# Nanobody variants against a Brevundimonas RelE/ParE toxin

The target is a RelE/ParE family toxin from a type II toxin-antitoxin system of Brevundimonas.

Target sequence: MRVRLSRKAQGDVRRHIDWLVERSPNAAEKTGRAIFDALSLLAEYPFSGVSIGQNQRETTVRLGHFGFVLRYEVRPDQILVLRLFHGAEDRRRR

Starting nanobody, numbered sequentially rather than by an antibody scheme: EVQVVESGGGLVQPGGSLRLSCAASGFPPSIIGVLMAWYRQAPGNQHERVAIIFGTGSIEYPDSVKGRFTISRDNAKNTGYLQMNSLKSEDTAVYYCARRAYDARTATIETYWGQGTQVTVSS

The predicted pose of the binder on its target:
């Protein structure tokens, strides 16, 4: 199944990668690859994330003690990635 | 004009070996991430993933082939391989190579499939 990033999700990815590049270019590269791998797994397993209602799901991208939450929809013809949130501690998401 | 081409299938006896190849070409410069996976499909069954090498370099196999199949790649040739040893009759299937690629221009992950190569394990 095709996976597409919404404009907001693209901004989320860019913000997280830019923050990391300033602190550790190696961590930014590893994070980018881990995000890509997680998106590729969604293409194969669209319903692997936990349902949060409203046709939305969330799945976790782990990097050691560090992680992101991918929020997405499964549509008939594609997966639309809505957001990429930093860490499980940011549970007050919009 | 992305092309993915498998080769190396054929007829082999139980216990035998085959090496499949997956050559890819024509990725546009906007592609900034690619992974490779091998799938198989026997008549009447759904696709089964039998090997994957992720963008991070991690490799996974299902239990049905673990220890018998080995995925690898040669980045200089843009070619991947599936070494299949200790083949069994239940390994008979059409084998497909898939390349998943992130295109930064469109912000999408596309999957490019080869045409498939038949593997038959028969006495």
């Amino acid at each position: 199944m095709r996976v597409r990033l919404s404009r907001k999700a693209q901004g989320d990815v860019r913000r997280h990668i830019d923050w990391l590049v300033e602190r550790s270019p190696n961590a930014a590269e590893k994070t980018g690859r881990a995000i890509f791998d997680a998106l590729s797994l969604l293409a194969e397993y669209p319903f692997s994330g936990v349902s949060i209602g409203q046709n939305q799901r969330e799945t976790t991208v782990r990097l050691g003690h560090f992680g992101f939450v991918l929020r997405y929809e499964v549509r008939p013809d594609q997966i639309l990635v809505l957001r990429l949130f930093h860490g499980a501690e940011d549970r007050r998401r919009r | 004009e992305v092309q993915v081409v498998e080769s190396g299938g054929g007829l082999v006896q139980p216990g035998g070996s085959l090496r499949l190849s997956c050559a890819a070409s024509g990725f546009p410069p906007s592609i900034i991430g690619v992974l490779m996976a091998w799938y198989r499909q026997a008549p009447g069954n759904q696709h089964e993933r039998v090997a994957i090498i992720f963008g991070t370099g991690s490799i996974e196999y299902p239990d049905s082939v673990k220890g018998r199949f080995t995925i690898s790649r040669d980045n200089a040739k843009n070619t991947g391989y599936l070494q299949m040893n200790s083949l069994k009759s239940e390994d008979t299937a059409v084998y497909y190579c898939a390349r998943r690629a992130y295109d930064a221009r469109t912000a999408t992950i596309e999957t490019y499939w080869g045409q498939g190569t038949q593997v038959t394990v028969s006495s």

All structures and binding outcomes here are computed predictions, not measurements.

## CDR2 and the target helix

Does F54→V/T56→Y in the binder favour binding or disfavour it? It is predicted to disfavour it strongly. In CDR2, F54 rests against target D37 and L41, which the smaller valine hardly reaches. Binder T56 touches target R33 and hydrogen-bonds to D37 through both backbone and side chain. Tyrosine trades these contacts for a bond to the backbone of target K30 and contact with L63. A looser hold on D37 is a plausible cause, though either mutation could dominate. The starting design remains the baseline, the best design so far.

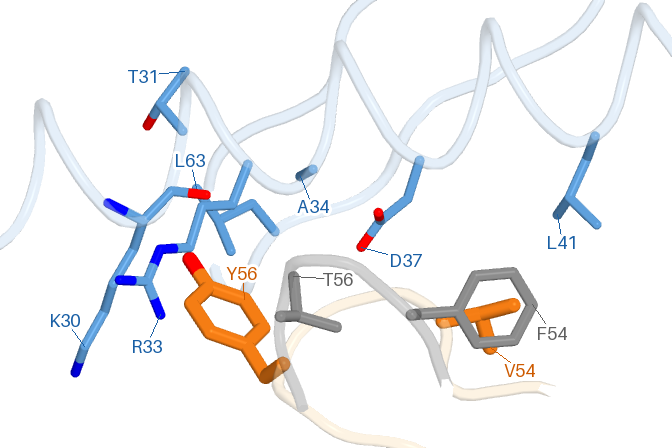
F54→V/T56→Y near target K30, R33, D37, L41 and L63, with old side chains gray, new ones orange and target residues blue. In every panel, a dashed line is a polar contact in that particular model; only those that persist from model to model count as bonds in the text.

## The CDR loops around target F36

True or false: the G55→A/I109V variant binds less tightly than the baseline. False; it is predicted to bind more tightly. In CDR2, alanine's methyl group meets target R33 and F36, while the backbone keeps its hydrogen bond to D37 and loses the one to R33. In CDR3, V109 retains the backbone pairing with target V3 and the contacts with F36 and L39, and also nestles against V3. Better nonpolar packing may explain the gain, but neither mutation is tested alone. Both enter the baseline.

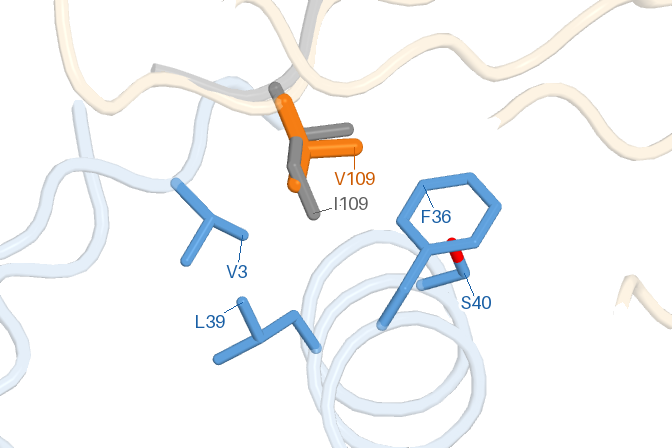
I109→V beside target V3, F36, L39 and S40.

Is L35→Y/V109→I an upgrade over the baseline? No, it is a predicted downgrade. Tyrosine in CDR1 touches target F36 and S40 as leucine does, and isoleucine keeps valine's partners. Elsewhere, binder A55 and R100 gain contacts, but framework residues Y39 and R49 stop packing against target E44. The bulkier side chains may shift how the binder sits on the helix. Neither is kept.

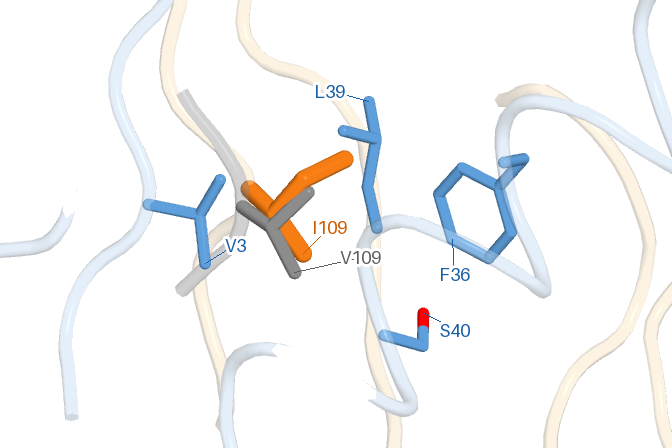
V109→I beside target V3, F36, L39 and S40.

Good or bad for binding: G33→V/A55→G? Good, according to the prediction. Binder G33 in CDR1 only grazes target F36, whereas valine lies against the ring. Restoring glycine at binder position 55 gives up alanine's packing but recovers the backbone hydrogen bond to target R33. CDR1 plausibly takes over covering F36 while CDR2 supplies polar contacts, although this trial cannot divide the credit. Both mutations carry forward.

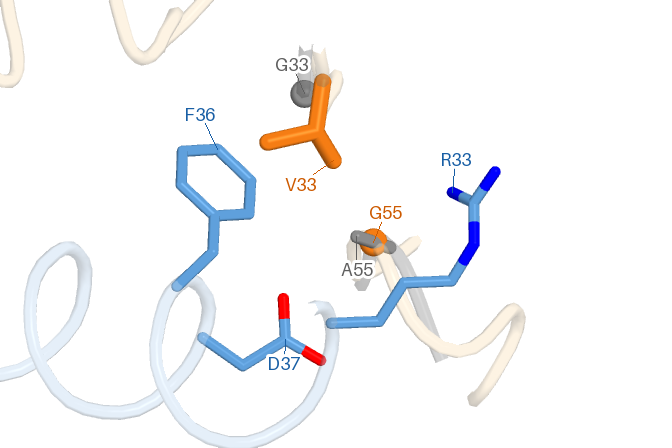
G33→V/A55→G with target R33, F36 and D37.

Does V33→Y favour binding or disfavour it? It favours it in the model. Valine reaches only target F36, while tyrosine also lies along target G32 and R33. Glycine leaves an open patch on a helix surface, and a broad, flat ring seems well suited to covering it. With no other mutation present, the gain belongs to binder Y33, which joins the baseline.

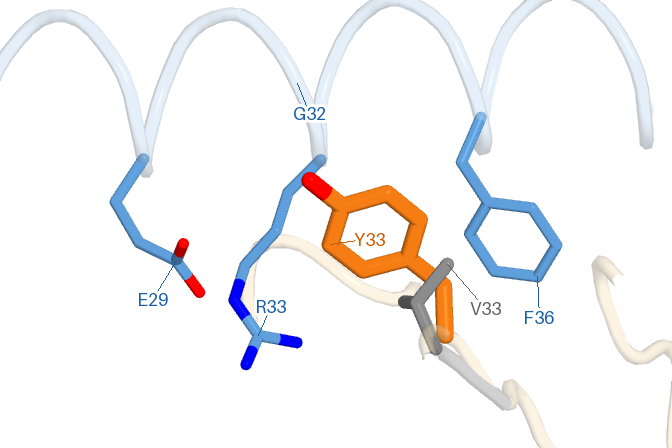
V33→Y with target E29, G32, R33 and F36.

## CDR3, the target strand and the adjoining helix

True or false: the Y102→F variant binds less tightly than the baseline. False; predicted binding is roughly equal. Binder Y102 in CDR3 sits against target L5 and F36. Phenylalanine keeps both and adds L39 without a clear benefit. The hydroxyl therefore appears dispensable among these nonpolar neighbours. The baseline keeps Y102.

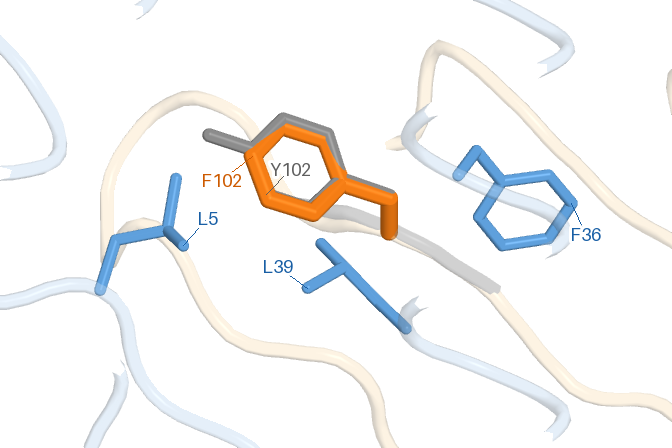
Y102→F among target L5, F36 and L39.

Is T56→W/V109→M an upgrade for binding? No, it is modelled as a downgrade. Tryptophan still hydrogen-bonds to target D37, but loses threonine's backbone bond to it and the contact with A34. Methionine preserves valine's contacts and extends to target S40. In CDR1, Y33 exchanges target G32 and R33 for D37, and L35 loses target F36. The added bulk may unsettle the neighbouring loop, and both mutations are dropped.

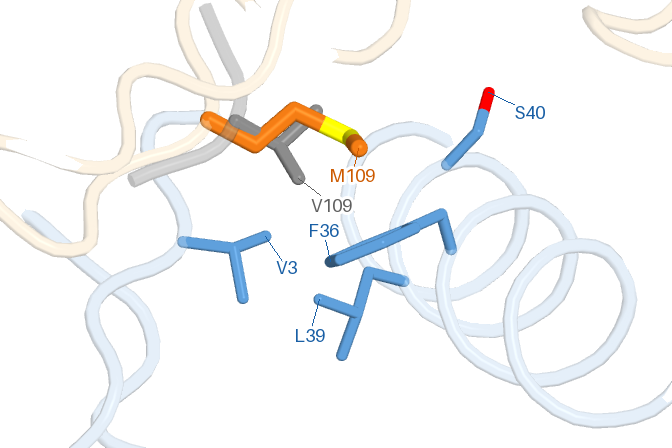
V109→M near target V3, F36, L39 and S40.

Good or bad for binding: T108→V? Neither, by prediction. Binder T108 leans on target R2, and the similarly shaped valine touches both R2 and R4. Replacing a hydroxyl with a methyl group seems to matter little beside these long, flexible side chains. T108 stays.

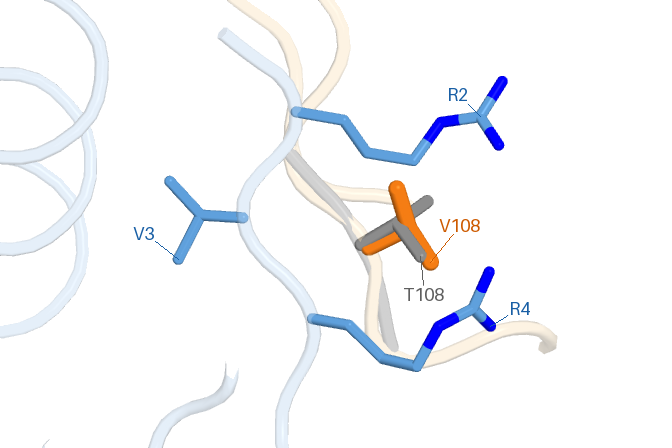
T108→V alongside target R2, V3 and R4.

Does L35→I/A107→M favour binding or disfavour it? It disfavours predicted binding by a wide margin. Isoleucine, which branches closer to the backbone than leucine, keeps target F36 but loses S40. Methionine retains alanine's backbone pairing with target L5 and contact with Q10, and adds packing against L5. Binder T108 also loses touch with target R2. These modest changes do not explain so large a drop, and neither mutation is adopted.

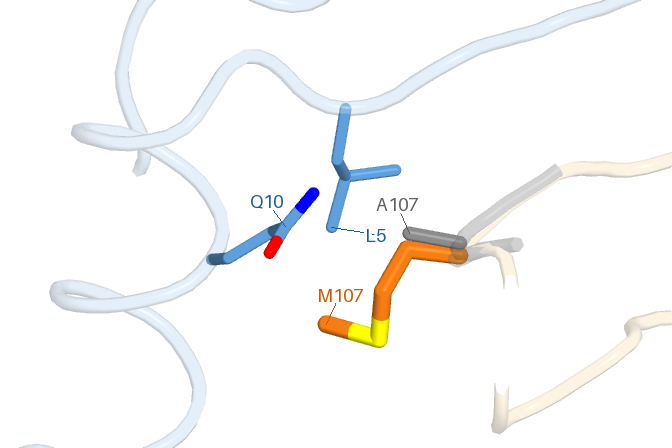
A107→M next to target L5 and Q10.

## The helix face and its border with the strand

True or false: the F54→R/G55→Y variant binds less tightly than the baseline. True, it is expected to bind less tightly. Arginine touches target D37 without forming a salt bridge and gives up phenylalanine's contact with L41. Tyrosine lies against target R33 and F36, but glycine's backbone hydrogen bonds disappear, as does the one from binder T56 to target D37. The new packing probably cannot repay the loss of CDR2's close fit. The baseline stands.

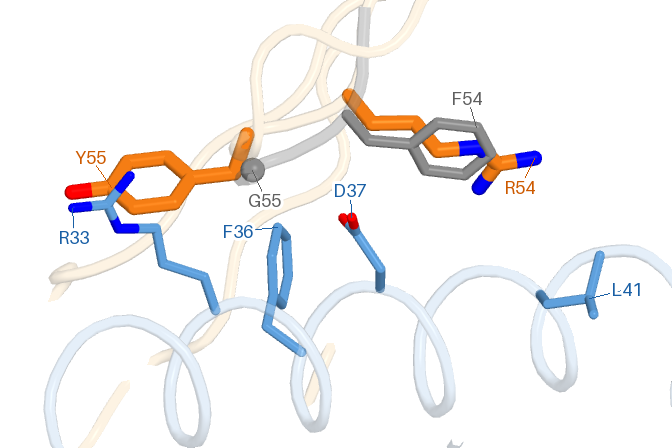
F54→R/G55→Y with target R33, F36, D37 and L41.

Is A101→M an upgrade over the baseline? No, the prediction is a sideways move. Alanine at this CDR3 position scarcely meets target F36, and methionine does no more despite its length. The extra atoms apparently find no useful target surface, so A101 remains.

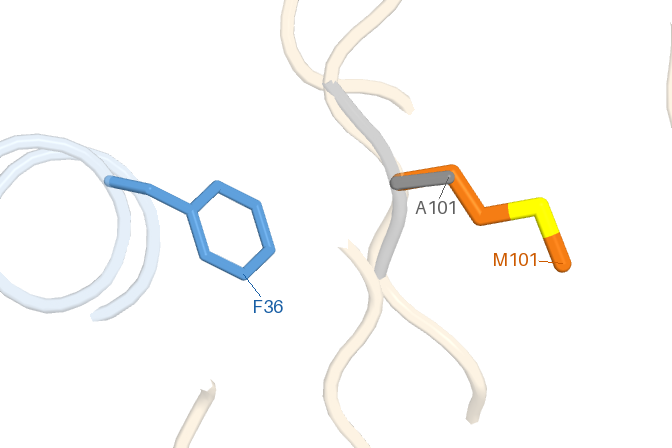
A101→M shown with target F36.

Good or bad for binding: V34→Y/R100→L? Bad, in the model. Binder position 34 makes only glancing contact with target F36, whichever side chain it carries. Binder R100 touches target S40 and forms a salt bridge with E44, while uncharged leucine keeps only the S40 contact. The lost charge pairing is the likeliest explanation, though a cost from tyrosine cannot be excluded. Neither mutation carries forward.

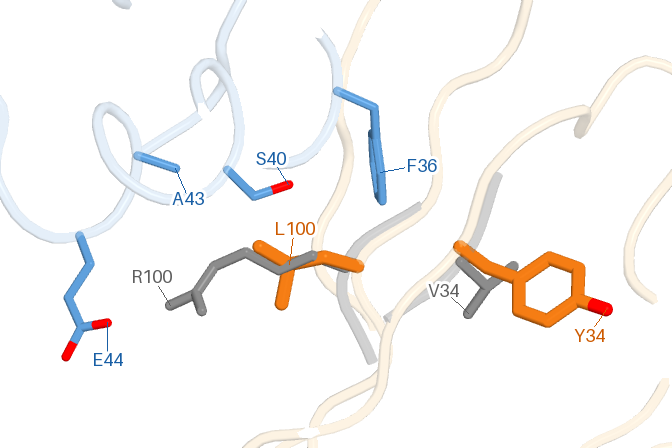
V34→Y/R100→L with target F36, S40, A43 and E44.

Does Y33→H/Y102→N favour binding or disfavour it? It is computed to disfavour it. Histidine reaches the same target residues as tyrosine, G32, R33 and F36, with a smaller and more polar ring. Asparagine keeps target F36 but loses L5. Together they probably give F36 poorer hydrophobic cover, although their separate effects are unknown. Both tyrosines stay.

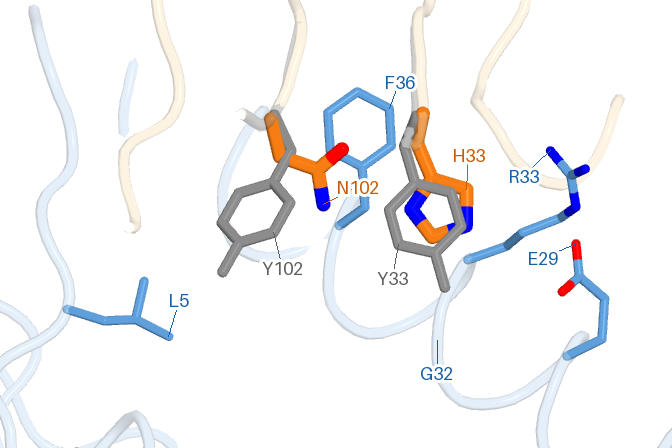
Y33→H/Y102→N around target L5, G32, R33 and F36.

True or false: the A101→Y/A107→V variant binds less tightly than the baseline. True, and the predicted loss is large. In the baseline, A101 hardly touches the target, while A107 pairs its backbone with target L5 and rests against Q10. The variant cannot be placed reliably on the target, so its contacts are unknown. A branched valine might hinder strand pairing, or tyrosine might distort CDR3, but both ideas are conjecture. The alanines are retained.

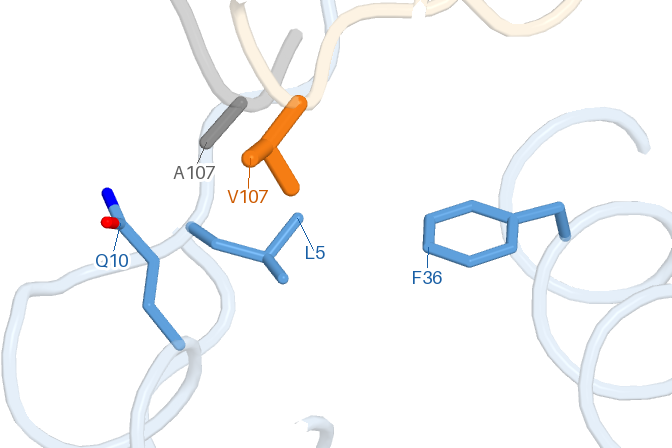
A107→V shown with target L5, Q10 and F36.

Is G55→S/T56→S an upgrade for binding? No, it is modelled as about level. Binder S55 keeps glycine's backbone bonds, adds hydrogen bonds to target D37 and the R33 backbone, and touches F36. Binder S56 keeps the bonds to D37 but loses threonine's packing against target R33 and A34. Small residues seem acceptable here while the hydrogen bonding survives. The baseline is unchanged.

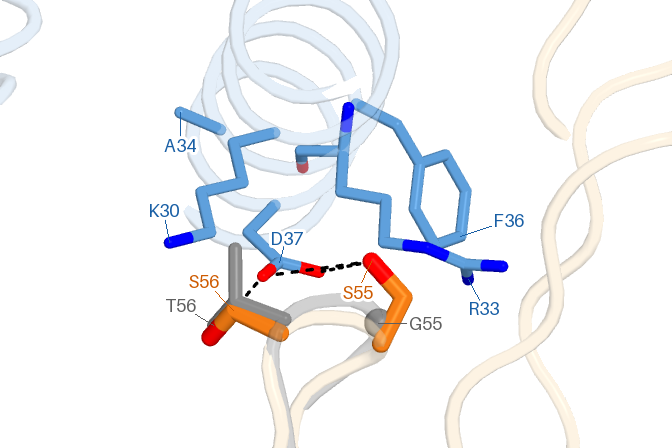
G55→S/T56→S beside target R33, A34, F36 and D37.

Good or bad for binding: Y33→G/R100→K? Very bad, the prediction says. Glycine removes the ring that covers target G32, R33 and F36. Lysine keeps arginine's positive charge, yet only skims target S40 and E44 and makes no salt bridge, suggesting that charge alone is insufficient without arginine's reach and shape. Weakening separate holds on the helix at once may account for the size of the loss. Both mutations are discarded.

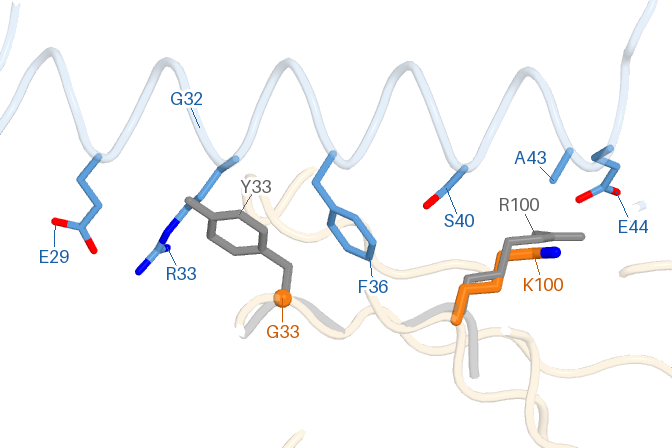
Y33→G/R100→K along target G32, R33, F36, S40 and E44.

Does T56→S alone favour binding or disfavour it? Neither, it seems from the model. Serine lacks threonine's methyl group and loses contact with target R33 and A34, but its backbone and hydroxyl still bond to D37. This suggests that the hydrogen bonds matter more than the packing at this position. T56 stays in the baseline.

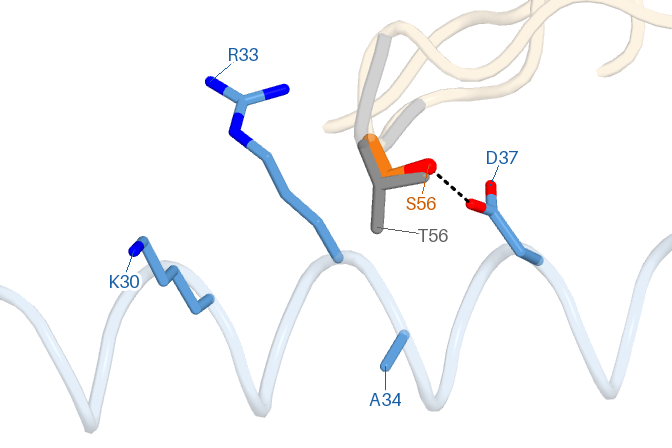
T56→S near target K30, R33, A34 and D37.

True or false: the Y102→L variant binds less tightly than the baseline. False; computed binding is about the same. Leucine keeps target F36 and loses L5, which binder A107 now packs against. An aromatic ring thus appears optional. Asparagine also loses L5 in the earlier paired trial, so that loss alone is unlikely to explain the decline there. The baseline retains Y102.

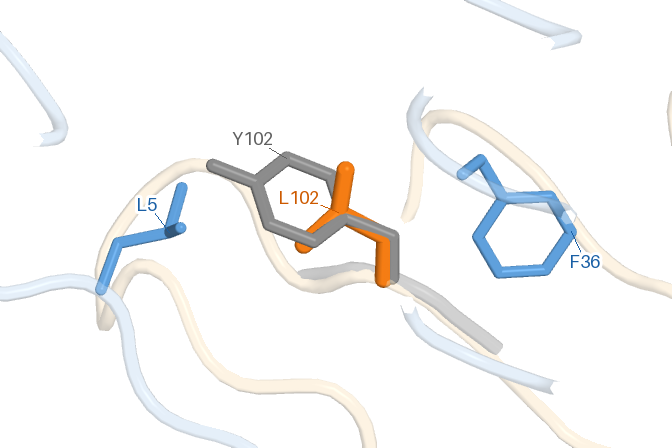
Y102→L with target L5 and F36.

## The whole interface

The best design overall is the baseline established by V33→Y. It differs from the start by G33→Y/I109→V and is predicted to bind far better.

Final sequence: EVQVVESGGGLVQPGGSLRLSCAASGFPPSIIYVLMAWYRQAPGNQHERVAIIFGTGSIEYPDSVKGRFTISRDNAKNTGYLQMNSLKSEDTAVYYCARRAYDARTATVETYWGQGTQVTVSS

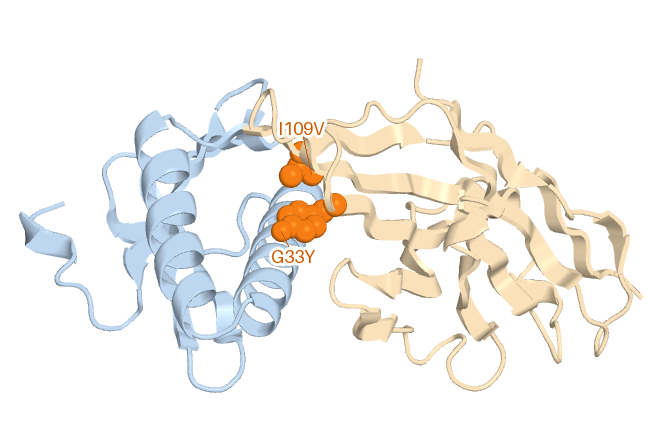
The final complex, with the target pale blue, the binder pale orange and the side chains that differ from the start as orange spheres.

The predictions favour a binder that surrounds target F36 with hydrophobic side chains. The clearest evidence is for tyrosine at binder position 33, which also covers target G32 and R33. Binder L35, V109 and a sizeable residue at 102 complete the patch, with tyrosine, phenylalanine and leucine serving about equally at 102.

Around that patch, they favour closely fitted polar contacts. In CDR2, this means a small residue at 55 and threonine or serine at 56 to hydrogen-bond with target D37, while F54 covers target L41. Binder R100 and framework R49 form salt bridges with target E44, supported by a hydrogen bond from binder Y39. Along the strand, the backbones of binder A107 and V109 pair with target L5 and V3, and binder E110 pairs its charge with target R2.

The predictions argue against bulky residues at binder positions 55 and 56, enlarging A107, replacing L35, F54 or R100, and making the cover over target F36 smaller and more polar. These cautions come from paired mutations, so each is less certain for a single position. Methionine at 101 and valine at 108 are tolerated but bring no expected gain.